# Supplementary Note: Substitutions in a Minibinder Against a Nostoc Bulb-Type Lectin Domain Protein

## Target and starting design

The target was a bulb-type lectin domain-containing protein from unclassified Nostoc. Structures and binding effects alike were computed, not measured; they are plausible, but remain predictions.

Target sequence: MKLSKLSKILGLTTAFAISSQATLLIQQNKALADIDISILTSLKSVLYTGEYLFAATNQYLISPNGVYKAIQQSDGNFVLYAGSTPLWASNVLDTSVYYTLMQTDCNLVSYNYSGNAVWASNTGGLGSNCRLEVQDDGNLVIYRGDNVPVWSTNTNR

Starting binder sequence: SAEELIKEILVYMKRVVEKLLELVIQRAKSLSKEELDDLIEAVPEHMDEVEQIVGKSDSEKAKRLAKKYKDLANEAVARLKEIAAQ

A model of the two together, with the target as the first chain:
């Protein structure tokens, strides 16, 4: 299958092209041992209804000021950090966590690969069109579509 | 630069994995049977090719991450194969 057909099926665009020149450039640069890959990253501060944070790729939300990250870790723990300092955690110790989902019923739920809920905000039925938001004040908040908060970590500074 | 190219390749591999994980959850409902079959056939070869490009670098971190993304993609394809067999 050609690259363009695969990218259309997956709904992806790419900023790079595979070429013999790109391959040679990589081969000739032996001093890449210290490459910083920590910034292979999300710029999202909001998780909307129907969106996922996948554990396998350590997906996260980041506050607009860049200080606070809410990370679905591959160890299963959903953690809010300020830099390297944990502020709040779901405390899930289940490496089989698949994703955390902002559900249509306004519940934020972590599911494992067996389809079982292993953590929840327990906000089901409290609103519609809900979103999870990591804020510049360090709070992680679930808002209804009408902007009423229904849950938070109470980590605002 | 070679560092920026490797980063772009790794971002691409990550996005492929995440789209496959989403398709598994949705049981590939957004795809025709032909599209699903084409994807199942093509993804493992493509991820291996892209991993090999990263593998020509001296960066152990980048090589380990590319292998992780290839392995995750292959795991997701295995689940999509089960979906396609129904």

The binder was an 86-residue minibinder with three helices. Helix 1 carried most of the modelled interface. Its first turns met target residues A22, L25, I26 and I35, its middle met L10, L12 and L40, and its far end reached F54, Y98 and Y99. Helix 2 lay along the target's N-terminal helix, near L3, K5, L6 and I9. Helix 3 added a few contacts, including A56 and Y113. Each mutant below was compared with the template, meaning the best design up to that point.

## K19→L + L23→I + V24→M

All three substitutions fell in helix 1. Binder K19 lay against target L10 and L12, while L23 and V24 only grazed target L10 and Y98. The mutant was predicted to bind far more weakly, and the template was kept. The model did not place this binder reliably, so there were no new contacts to interpret and no single substitution could be blamed.

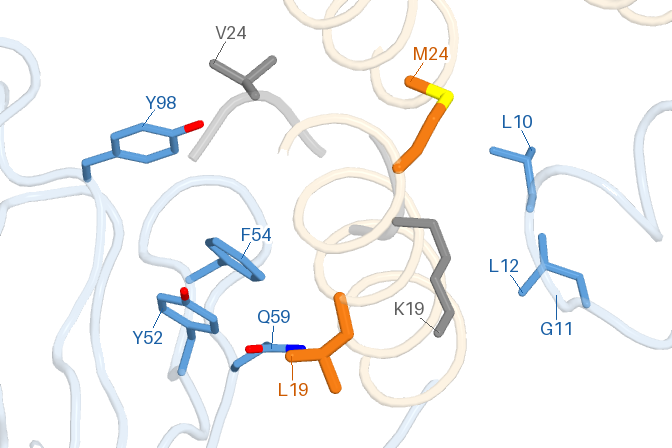
Close-up of K19→L and V24→M laid onto the template's pose, with old side chains in gray, new ones in orange, and target residues L10, G11, L12, Y52, F54, Q59 and Y98 in blue. In every panel, a dashed line is a polar contact in that particular model; the text follows the consensus of the predictions, so the two can differ.

## E3→W + L10→M + V16→M

These helix 1 positions faced nonpolar target residues: binder E3 touched I35, L10 touched L40, and V16 touched L10 and L12. Predicted affinity was essentially unchanged, and the template stayed in place. Both methionines kept the contacts of the residues they replaced, probably because all of these side chains are nonpolar. W3 made only light contact with target L32 and I35. Elsewhere, binder K7 lost its hydrogen bond to the backbone of target D36, while L5 gained contact with F16.

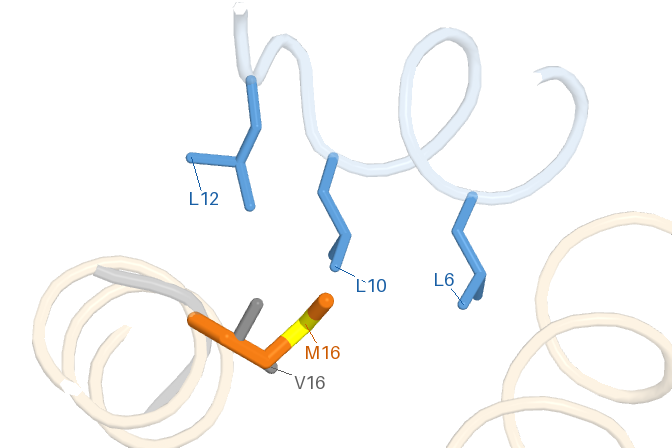
Close-up of V16→M with target residues L6, L10 and L12.

## K19→N

This single substitution replaced the helix 1 lysine that lay against target L10 and L12. It was predicted to be harmless, with no meaningful change in binding, and was not carried forward. N19 lost the contact with L12 but formed a hydrogen bond to the backbone of target L10. That polar contact may have offset the loss.

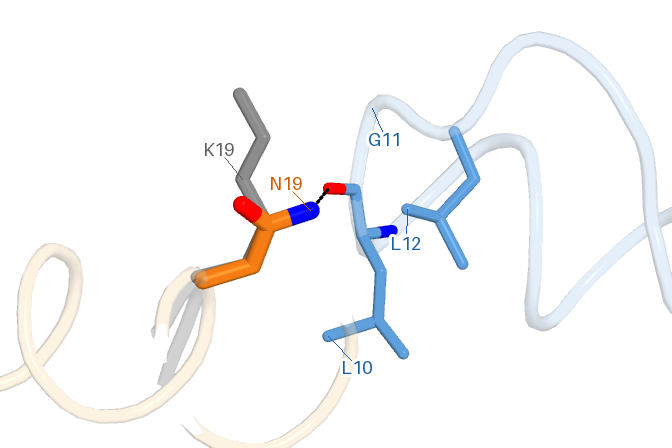
Close-up of K19→N with target residues L10, G11 and L12.

## I25→P

Binder I25, near the end of helix 1, sat among target Y52, F54, Y98 and Y99. On its own, the substitution was predicted to be helpful, and the mutant became the new template. P25 still touched the three tyrosines but no longer F54. Binder L5 gained contact with target F16, L39 with L6, and the backbone of D58 hydrogen-bonded with that of K30; K14 and E18 each lost a contact. Proline is nonpolar, which suits the aromatic surface, but the contacts at this position did not explain the improvement.

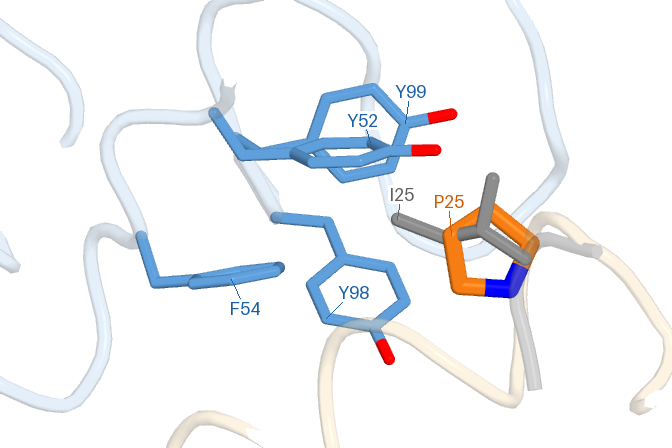
Close-up of I25→P with target residues Y52, F54, Y98 and Y99.

## E8→Q + Q26→N + A42→L

In helix 1, binder E8 grazed target A15 and F16, and Q26 grazed Y52. In helix 2, A42 had no lasting contact. This mutant was predicted to bind more weakly, so the template was unchanged. L42 did reach target K2 and K5, and Q8 settled against F16. However, binder L5 lost F16, L39 lost L6, and the backbone bond between D58 and target K30 disappeared. These losses may have outweighed the local gains, though the three substitutions could not be separated.

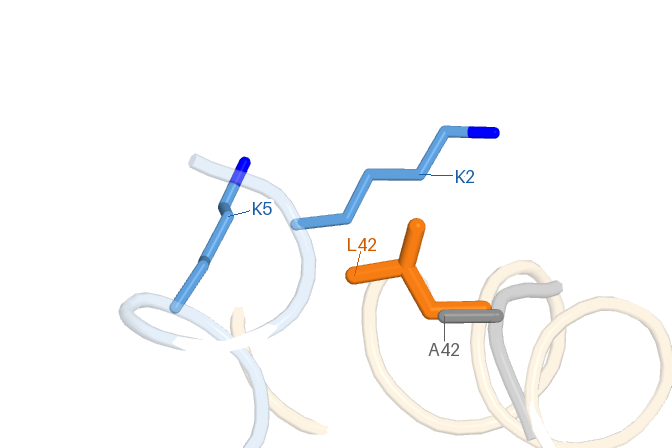
Close-up of A42→L with target residues K2 and K5.

## I6→V + K7→A + P25→A

Binder I6 lay against target I26 and I35. K7 touched I35 and I39 and hydrogen-bonded to the backbone of D36, while P25 rested on Y52, Y98 and Y99. Predicted affinity decreased sharply, and the template was retained. No reliable placement was available for comparison. Alanine at position 7 could not have kept the lysine's hydrogen bond, which may have contributed, but the cause was not isolated.

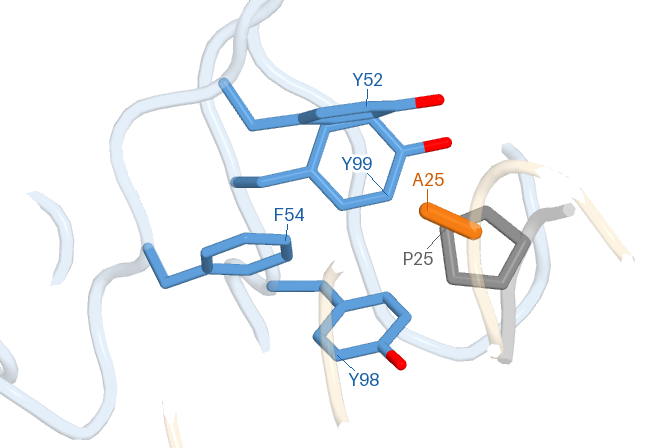
Close-up of P25→A with target residues Y52, F54, Y98 and Y99.

## E18→M + E45→K + R79→S

Binder E18, in helix 1, touched and hydrogen-bonded to target T57 and Q59. E45, in helix 2, formed a salt bridge with K2, and R79, in helix 3, lay against Y113. The combination was predicted to be strongly harmful and was not adopted. Again the binder could not be placed reliably. One likely contributor was E45→K, which put a positive charge where a negative one had paired with target K2.

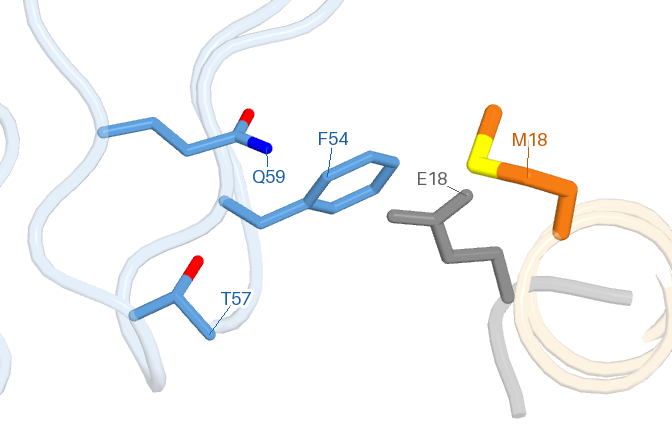
Close-up of E18→M with target residues F54, T57 and Q59.

## A2→S + L39→K + E45→Q

Binder A2 touched target L25 and N29 from the start of helix 1. In helix 2, L39 sat against L6, I9 and L10, and E45 was paired with K2. The mutant was predicted to bind far more weakly, leaving the template as before. With no dependable pose, the contacts could not show why. A charged lysine is probably a poor match for the nonpolar residues around position 39, but the other two substitutions may also have mattered.

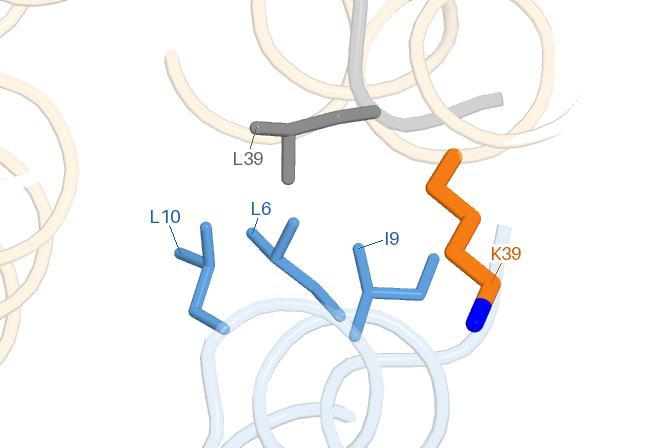
Close-up of L39→K with target residues L6, I9 and L10.

## E35→R + D38→E + L65→I

Helix 2 residues E35 and D38 met target I9 and K5 respectively, D38 through a salt bridge. L65, in helix 3, grazed I37 and L40. Predicted affinity decreased, and the template did not change. E38 preserved the salt bridge and I65 packed more fully on I37 and L40. R35, however, came close to target K5, and repulsion between these like charges may have hurt. Binder E18 also lost its contacts with T57.

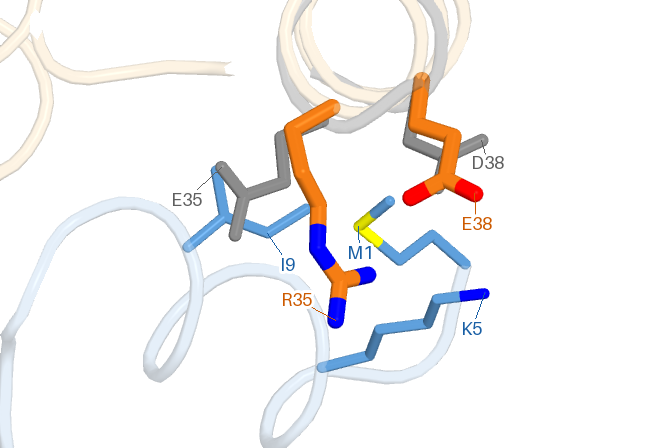
Close-up of E35→R and D38→E with target residues M1, K5 and I9.

## E8→Q + P25→A + H46→V

In the template, binder E8 grazed target A15 and F16, P25 lay on Y52, Y98 and Y99, and H46, in helix 2, touched L3 and L6. Together the substitutions were predicted to tighten binding, and all three were carried forward. A25 kept the tyrosine contacts and added a hydrogen bond from its backbone to Y98. V46 kept L3 and L6 and also reached K2, while Q8 touched A15. Nonpolar valine probably suited the leucines well, but the gain belonged to the combination.

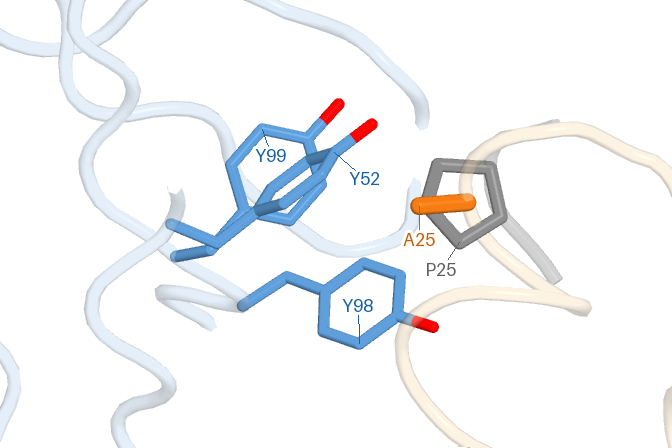
Close-up of P25→A with target residues Y52, Y98 and Y99.

## L21→D + L31→I + L65→A

Binder L21 touched target F54 and Y98 and made a backbone hydrogen bond to Y98. L31, in a loop, lay against I9, and L65 against I37. This mutant was predicted to bind more weakly, and the template stood. D21 retained all the listed contacts of L21, but I31 lost I9 and A65 lost I37. A negative charge beside aromatic rings may also have been unfavorable at position 21.

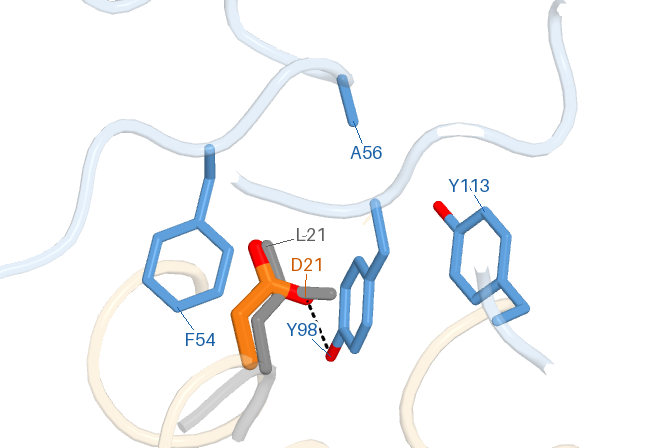
Close-up of L21→D with target residues F54, A56, Y98 and Y113.

## R15→Q + A42→L + L65→H

Binder R15, in helix 1, touched target L12; A42, in helix 2, grazed L6; and L65, in helix 3, touched I37. The trio was predicted to be helpful and became the new template. Q15 kept L12, L42 packed against K2, K5 and L6, and H65 touched both I37 and L40. Leucine's larger nonpolar side chain probably explained the wider contact at position 42. It had also gained contacts in a weaker mutant, however, so it could not be given the credit alone.

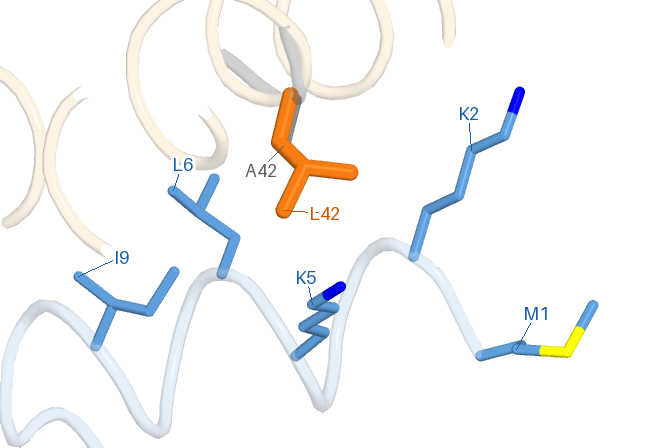
Close-up of A42→L with target residues M1, K2, K5, L6 and I9.

## S1→A + E18→Q + D38→H

Binder S1 grazed target L25. E18 hydrogen-bonded to T57 and Q59, and D38 held a salt bridge with K5. Predicted affinity decreased, and none of the substitutions was kept. Q18 only brushed F54 and Q59, with both hydrogen bonds gone, and H38 touched K5 without a salt bridge. Loss of the negative charge facing K5 was a plausible cause, although the two polar losses came together.

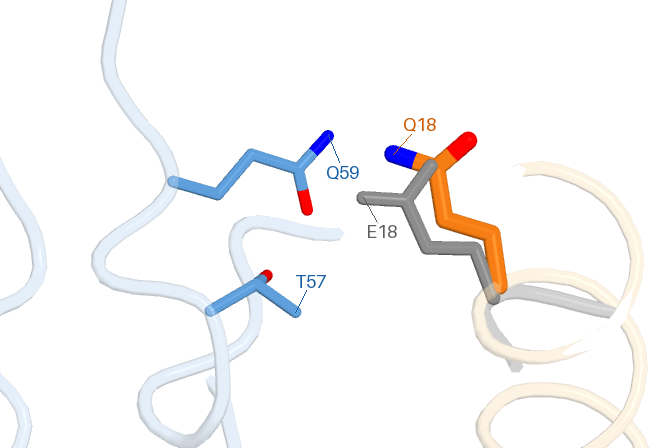
Close-up of E18→Q with target residues T57 and Q59.

## Q8→E + E45→A + H65→L

Binder Q8 touched target A15, E45 was paired with K2, and H65 lay against I37 and L40. Binding was predicted to be about the same, so the template remained. E8 kept A15, L65 kept only I37, and A45 gave up the salt bridge. Binder V11 gained L40, which may have partly compensated.

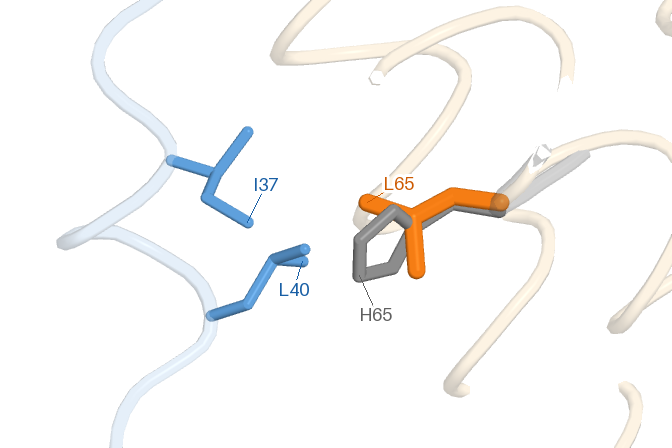
Close-up of H65→L with target residues I37 and L40.

## E3→Y

Binder E3 touched target I35 and hydrogen-bonded to the backbone of D36. The lone substitution was predicted to be harmful, and the template was kept. Y3 preserved that hydrogen bond and added contacts with L32 and D36, while binder V50 lost F16. The contacts did not clearly explain the weaker prediction.

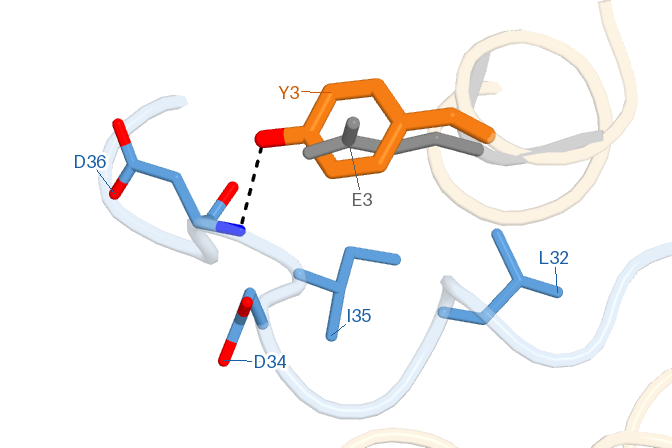
Close-up of E3→Y with target residues L32, D34, I35 and D36.

## Overall best design

The best design was the template formed by R15→Q + A42→L + L65→H. It also carried E8→Q and H46→V, with alanine at position 25, and was predicted to bind far more tightly than the starting design.

Final binder sequence: SAEELIKQILVYMKQVVEKLLELVAQRAKSLSKEELDDLIELVPEVMDEVEQIVGKSDSEKAKRHAKKYKDLANEAVARLKEIAAQ

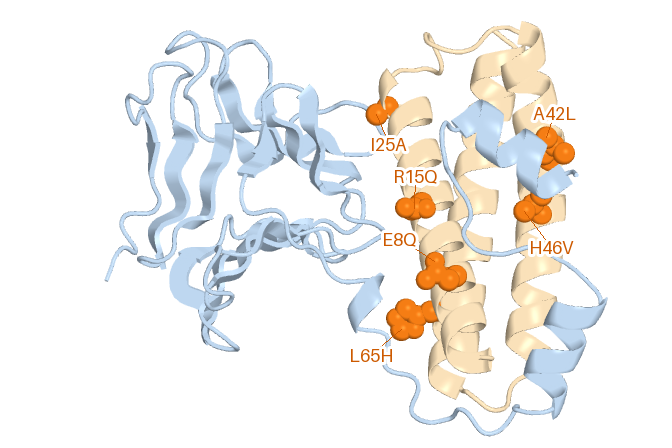
The whole final complex, with the target in pale blue, the binder in pale orange, and side chains that differ from the start as orange spheres.

## What this target wants from a binder

The predictions favored a mostly nonpolar helix 1 with polar residues at selected points. Small nonpolar residues suited position 25, beside target Y52, Y98 and Y99: proline helped on its own, and alanine was part of a later gain but also of a failed combination. Leucine was the safer choice at position 21, and glutamate at position 3, where tyrosine alone was harmful. Position 19 tolerated asparagine.

Along helix 2, nonpolar side chains at positions 39, 42, 43 and 46 matched target L3, L6, I9 and L10. Leucine at 42 appeared in both a better and a worse mutant, so its value depended on context or on its partners. Aspartate at 38 faced target K5, and both mutants that changed it were weaker. A negative charge at 45 suited K2, but alanine there was tolerated in one combination.

The predictions advised against placing positive charges near target K2 and K5, burying charge against the leucines, or giving up the hydrogen bonds of E18 to T57 and Q59. Most of these warnings came from combined substitutions and should be held loosely until each is tested alone.